# A nanobody against a Flavobacteriales molybdenum transporter

The target, a molybdenum transporter from Flavobacteriales or possibly one domain of it: MNYKIKSRIWIEGTNGTYLAEGRITLLKEIMITGSISSAAKKMKMSYKKAWEIIDGMNKEAKNPVVIRVSGGKGGGGTQVTDEGIKMIKLFESLNKKCQQYLDKELKKVVF

The starting nanobody, numbered sequentially along its chain: DVQLVESGGGLVQPGGSLRLSCAASESLVRLKTMAWYRQGPGEQRELVAVISLDGVTVYADSVKGRFTISRDNAKNMVYLLMSNLRPEDTAVYYCNRNNRGPWGQGTQVTVSS

Nothing here is measured; every structure and every effect on binding is a computed prediction.

## CDR3 and CDR2

Binder Asn99, in CDR3, only grazes target Met31 through Gly34. Can changing Asn99 to Phe be regarded as beneficial? No, it is predicted to be inconsequential. The ring rests against target Met31 and Gln79, but this extra contact seems to add little.

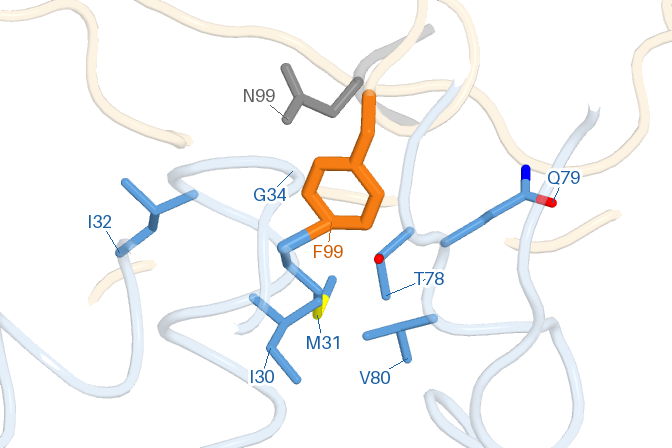
Asn99 to Phe near target Met31 and Gln79, with the old side chain gray, the new one orange and target residues blue. Only one of the repeated predictions is pictured each time, with dashes for its possible hydrogen bonds; the text goes by what most predictions agree on, which may be fewer bonds.

Binder Asn98 lies against target Gln79 and hydrogen bonds to the backbone of target Val80. Should we expect Asn98 to Leu, together with Asn99 to Gly, to boost binding? No, expect no change. Leu98 leans on target Met31, which Gly99 hardly reaches. Nonpolar contact may make up for the lost hydrogen bond.

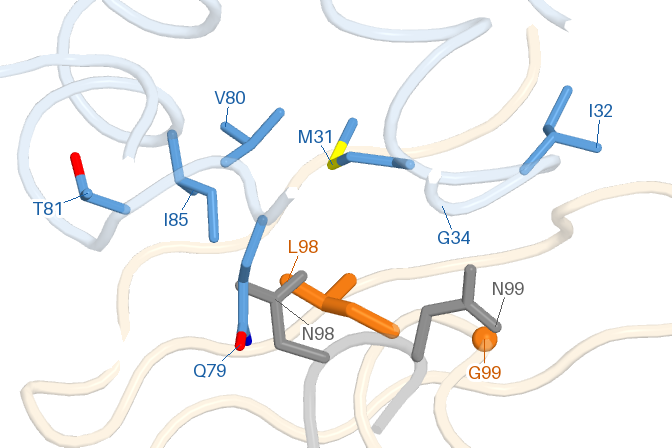
Asn98 to Leu and Asn99 to Gly, near target Met31, Gln79 and Val80.

Binder Thr57, in CDR2, just brushes target Lys89. Where does the Thr57 to Leu variant stand relative to the best design so far, still the starting one? Level with it in predicted binding. Leu57 finds no steady partner, and the nanobody shifts. It loses contacts, including its Asp54 salt bridge to target Lys86, and gains others, including one from its Asp61 to target Lys42. These may cancel out.

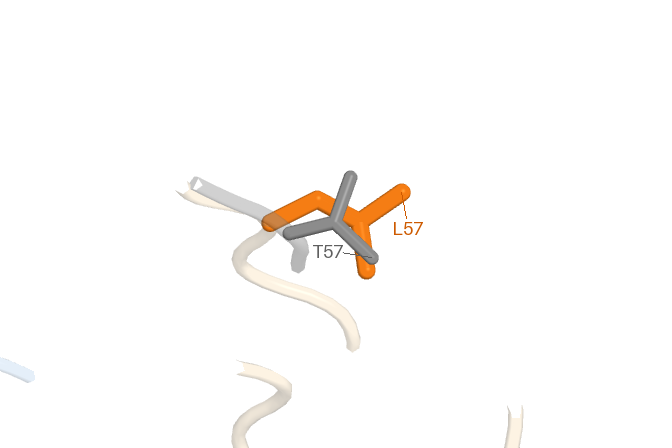
Thr57 to Leu, with the old binder laid onto the new pose and no target residue close enough to draw.

Can changing the loosely engaged binder Asn99 to His be counted as a gain? No, predicted binding stays about the same. His99 settles against target Gly34, probably too modest a contact to matter.

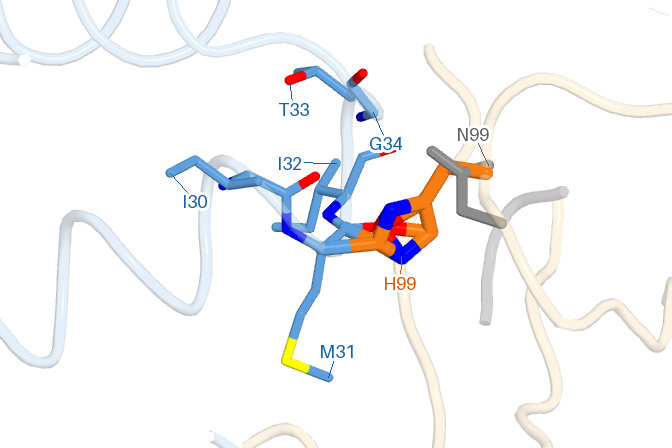
Asn99 to His, beside target Ile30 through Gly34.

Binder Val56 sits against target Lys86 and Lys89, while binder Asn98 holds target Gln79 and Val80. Should we expect a boost from Val56 to Glu with Asn98 to Ile? No, expect a steep decline. The nanobody can no longer be placed reliably on the target. Glutamate might seem a match for lysines, but their long hydrocarbon stems may prefer valine. Isoleucine also cannot make the side-chain hydrogen bond, so either mutation could contribute.

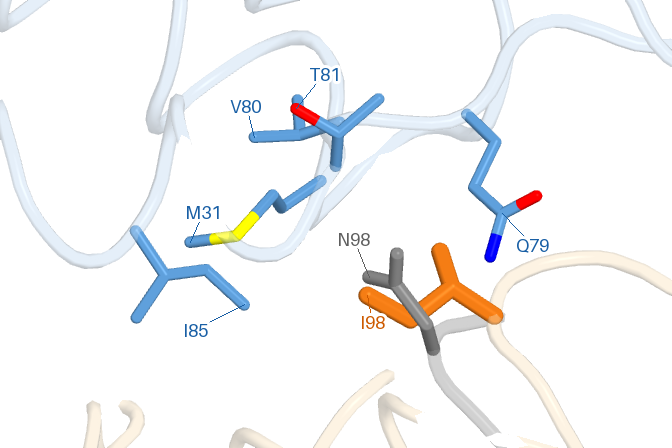
The Asn98 to Ile mutation, near target Met31, Gln79 and Val80.

Binder Val56 meets those two target lysines, and Thr57 skims the second. Where does Val56 to Gln with Thr57 to Trp stand against the best design so far? Far behind it, by prediction. No dependable pose emerges, and this pair alone cannot separate the polarity added at 56 from the bulk added at 57.

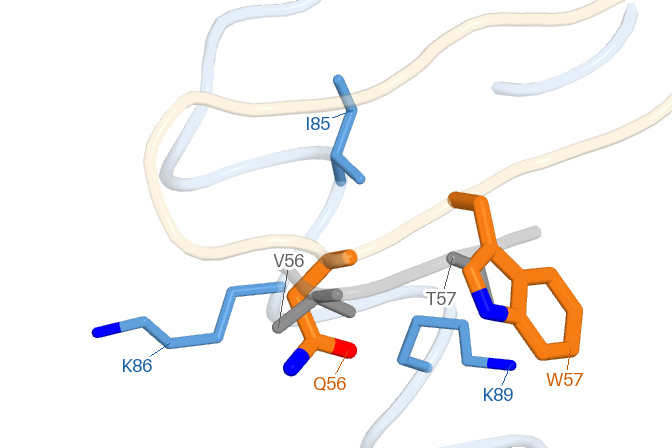
Val56 to Gln and Thr57 to Trp, near target Ile85, Lys86 and Lys89.

Can changing binder Val56 to Ile, against the same lysines, be regarded as helpful? No, it makes no real difference to computed binding. Ile56 keeps contact with target Lys86 and Lys89, suggesting that either branched, nonpolar side chain serves.

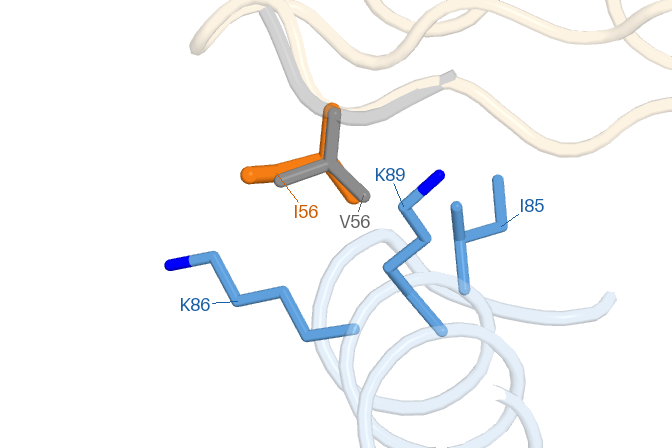
Val56 to Ile, near target Lys86 and Lys89.

Should we expect shortening binder Asn98 to Ser, at target Gln79 and Val80, to strengthen binding? No, expect much the same. Ser98 still touches Gln79 but gives up the hydrogen bond to Val80. New contacts may compensate: binder Ser52 meets target Asp82, and binder Arg100 meets target Val69.

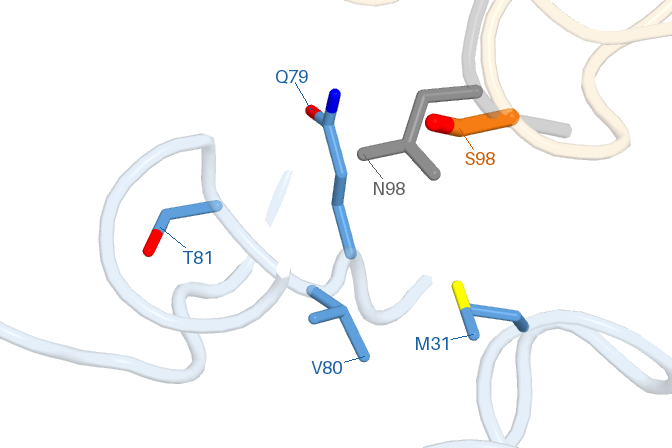
Asn98 to Ser, near target Gln79 and Val80.

Now take binder Val56 to Gln alone, where valine meets target Lys86 and Lys89. Where does this variant stand? Behind the best design so far in predicted binding, and without a trustworthy pose. Since isoleucine is tolerated, the position probably needs a nonpolar surface. The drop is larger when Trp57 is also present, so tryptophan appears to add harm in that pairing.

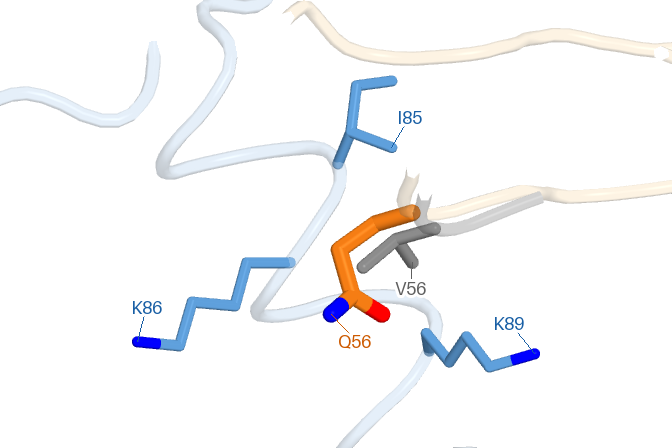
Val56 to Gln, near target Ile85, Lys86 and Lys89.

## Around target Asp82 and Met31

Binder Lys32, in CDR1, scarcely reaches target Asp82, and binder Asn98 bonds to target Val80. Can Lys32 to Arg with Asn98 to Asp be regarded as beneficial? No, the pair is predicted to be neutral. Arg32 forms a salt bridge with Asp82, but Asp98, whose charged side chain cannot donate a hydrogen bond, keeps only faint contacts. A gain may be offsetting a loss.

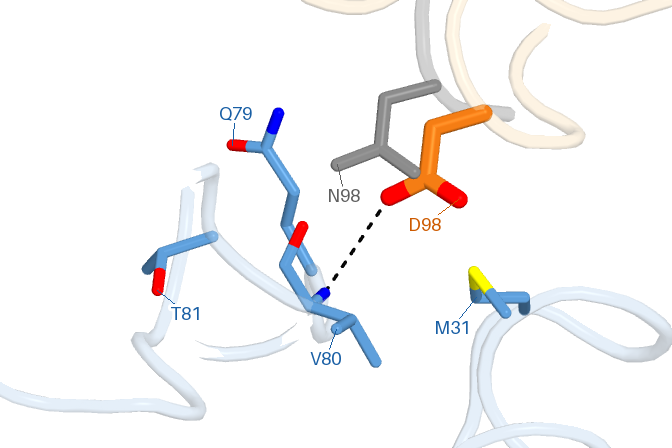
The Asn98 to Asp mutation, near target Met31, Gln79 and Val80.

Binder Asn99 still only skirts target Met31 through Gly34. Should we expect Asn99 to Leu to boost binding? No, expect no change. Leu99 lies along target Met31, Ile32 and Thr33. As with Phe and His, more contact brings no benefit, perhaps because this position lies at the rim of the interface.

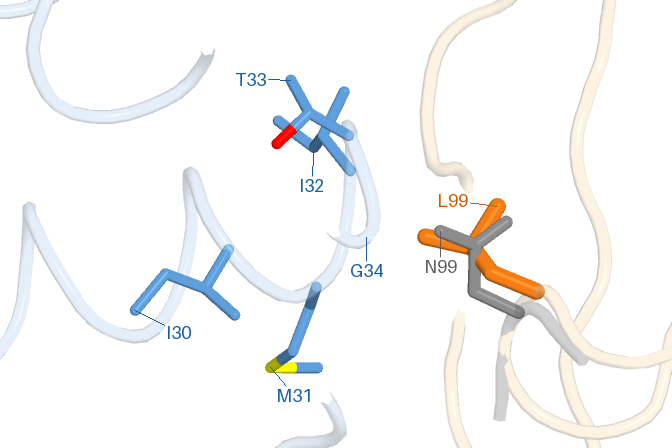
Asn99 to Leu, beside target Met31, Ile32 and Thr33.

Binder Asp54, in CDR2, rests against target Lys86 and forms a salt bridge with it. Where does Asp54 to Tyr stand relative to the best design so far? It is predicted to fall behind, and its placement becomes uncertain. Losing the charge pair may matter, but the Leu57 variant loses it without penalty, so the bulky ring may also be responsible.

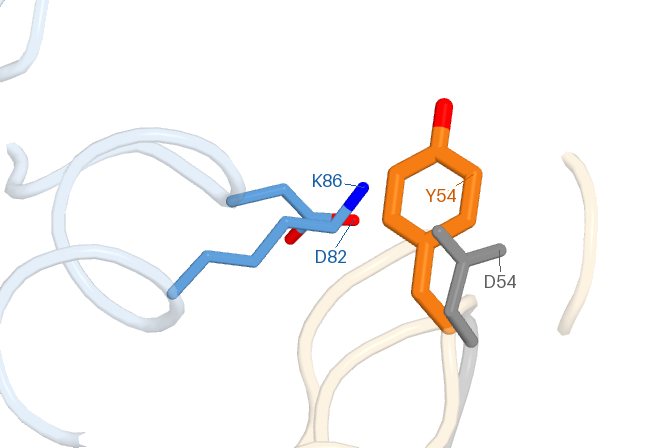
Asp54 to Tyr, laid onto the earlier design's pose, near target Asp82 and Lys86.

Binder Asn98 touches target Gln79 and bonds to the backbone of target Val80. Can lengthening Asn98 to Gln be regarded as beneficial? Yes, the predicted benefit is large, and this becomes the best design so far. Gln98 keeps the Val80 bond, nestles against target Met31, Gln79 and Val80, and bonds to Gln79 through its own backbone. Binder Tyr37, Asn99 and Arg100 gain contacts with target Ile32, Thr33 and Val69, respectively. The extra methylene probably lets the amide bond while filling the space, a combination that Leu, Ser and Asp do not offer.

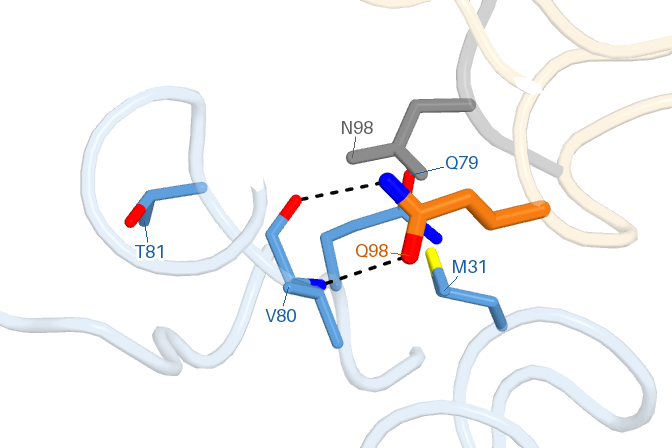
Asn98 to Gln, near target Met31, Gln79 and Val80.

With Gln98 carried forward, binder Thr33, in CDR1, hydrogen bonds to target Asp82 and touches target Ile85. Should we expect Thr33 to Pro to boost binding? Yes, a boost is predicted, and the mutation is kept. Pro33 stays against Ile85 without the hydrogen bond, while binder Tyr37 and Val56 lose their packing with target Ile32 and Ile85. The contacts do not explain the gain; proline may steady the backbone in a suitable shape.

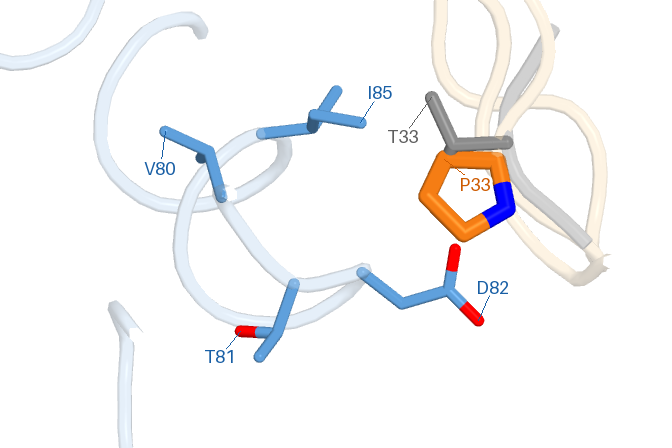
Binder Thr33 to Pro, near target Asp82 and Ile85.

Binder Pro33 now meets target Ile85, and binder Ser52, in CDR2, meets target Asp82. Where does Pro33 to Phe with Ser52 to Ala stand? Far behind the best design so far in modelled binding. Phe33 reaches target Met31, Thr81 and Ile85 and makes a backbone bond to Asp82, but Ala52 is nearly out of contact. Binder Arg97 and Arg100 lose their holds on target Gln79 and Val69. The ring may displace CDR3, or the serine may be missed; neither mutation is tested alone.

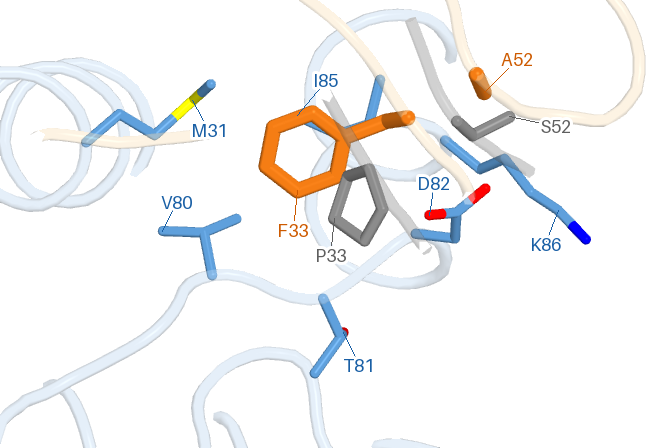
Pro33 to Phe and Ser52 to Ala, near target Met31, Asp82 and Ile85.

Can changing binder Ser52 to Arg, right against target Asp82, be regarded as beneficial? No, it is predicted to be severely detrimental, with no reliable pose. The charges are complementary, but arginine probably cannot fit where serine sits.

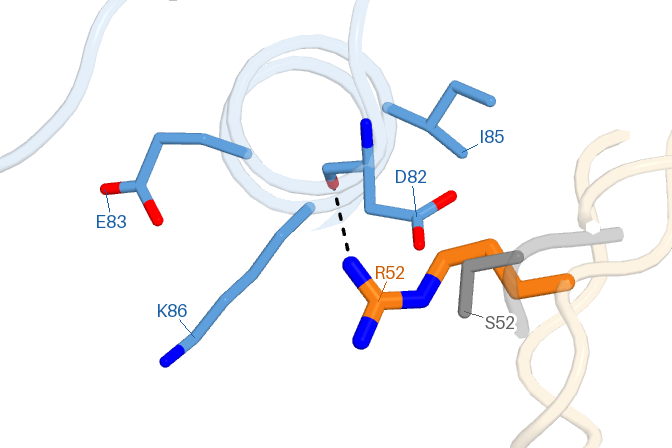
Ser52 to Arg, near target Asp82, Glu83, Ile85 and Lys86.

## Along the target helix from Asp82 to Glu92

The backbone of binder Thr57 now hydrogen bonds to target Lys89, and binder Asn99 touches target Thr33 and bonds to its backbone. Should we expect Thr57 to Tyr with Asn99 to Lys to boost binding? No, expect a sharp decline. Lys99 preserves both interactions, whereas Tyr57 loses its bond and only grazes Lys89. That points toward position 57, though the added charge at 99 cannot be ruled out.

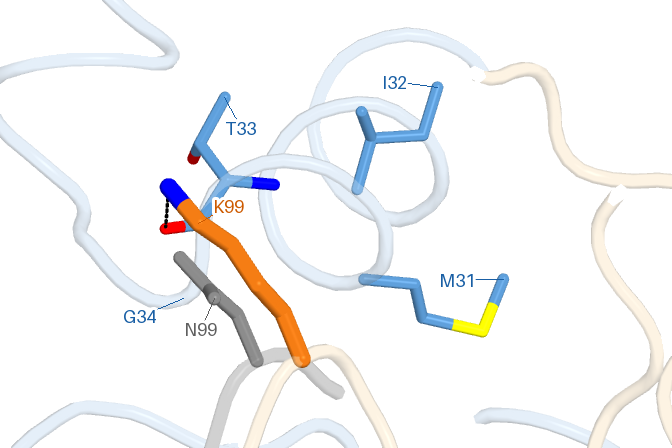
The Asn99 to Lys mutation, beside target Met31 through Gly34.

Binder Lys32 hardly meets target Asp82, while binder Leu53, in CDR2, bonds to it through the backbone. Where does Lys32 to Gly with Leu53 to Thr stand against the best design so far? Ahead in predicted binding, so both mutations are kept. Gly32 has no steady contact, but Thr53 adds a side-chain hydrogen bond to Asp82. Binder Tyr37 and Ser52 gain packing with target Ile32 and Ile85. These gains apparently outweigh binder Asp54 losing its bridge to target Lys86 and approaching the like-charged Asp82. The new hydroxyl is a plausible cause, but the credit belongs to the pair.

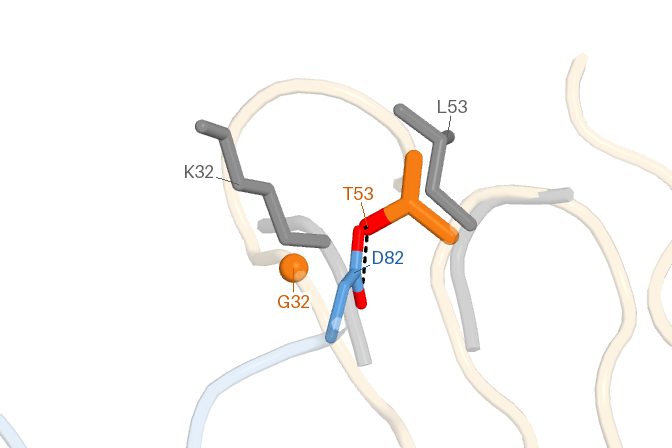
Leu53 to Thr and Lys32 to Gly, with target Asp82.

Binder Val58, in CDR2, lies against target Ile88 and Lys89. Can Val58 to Arg be counted as a gain? No, predicted binding is far worse. Arg58 still touches Ile88 and forms a salt bridge with target Glu92, but presses against the positive target Lys28. Although binder Asp54 regains its bridge and Arg100 adds a hydrogen bond, binder Tyr37, Ser52 and Val56 lose packing. Repulsion and a looser fit probably cost more than the new polar contacts return.

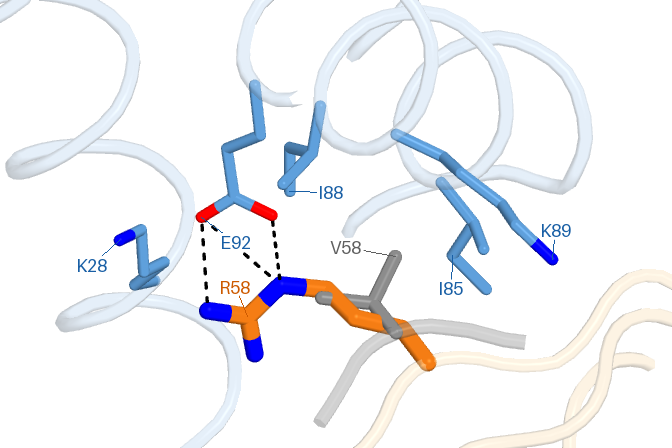
Val58 to Arg, near target Lys28, Ile88 and Glu92.

## The whole interface

The best design overall carries Lys32 to Gly, Thr33 to Pro, Leu53 to Thr and Asn98 to Gln. It is predicted to bind far better than the start, with a confidently modelled interface.

Its sequence: DVQLVESGGGLVQPGGSLRLSCAASESLVRLGPMAWYRQGPGEQRELVAVISTDGVTVYADSVKGRFTISRDNAKNMVYLLMSNLRPEDTAVYYCNRQNRGPWGQGTQVTVSS

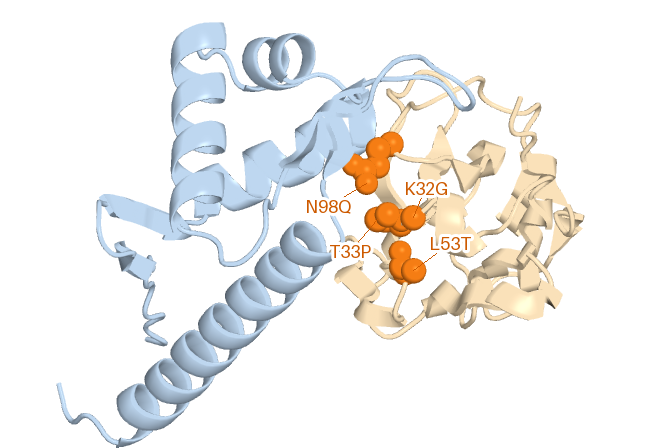
The final complex, with the target pale blue, the binder pale orange and side chains that differ from the start as orange spheres.

What does this target want from a binder? The predictions favor nonpolar cover for target Met31, Ile32, Ile85 and Ile88, supplied by binder Pro33, Tyr37, Leu47, Val50 and Val58. Binder position 56, against target Lys89, does best with a branched, nonpolar residue such as Val or Ile.

Around that patch, they favor neutral hydrogen-bonding side chains of suitable reach. The clearest case is binder Gln98 at target Gln79 and Val80. Small hydroxyl residues at binder 52 and 53 appear to suit target Asp82, with Thr53 tested only alongside Gly32, and binder Thr57 bonds to target Lys89. Farther out, binder Glu26 and Lys64 pair with target Lys73 and Glu92.

The predictions disfavor Arg at binder 52 or 58, Tyr at 54 and Gln at 56. Aromatic residues at 33 or 57 are suspect, though tried only in pairs, and extra bulk at 99 brings no gain. An opposite charge nearby is not enough to justify a mutation: on this surface, predicted binding seems to depend more on fit.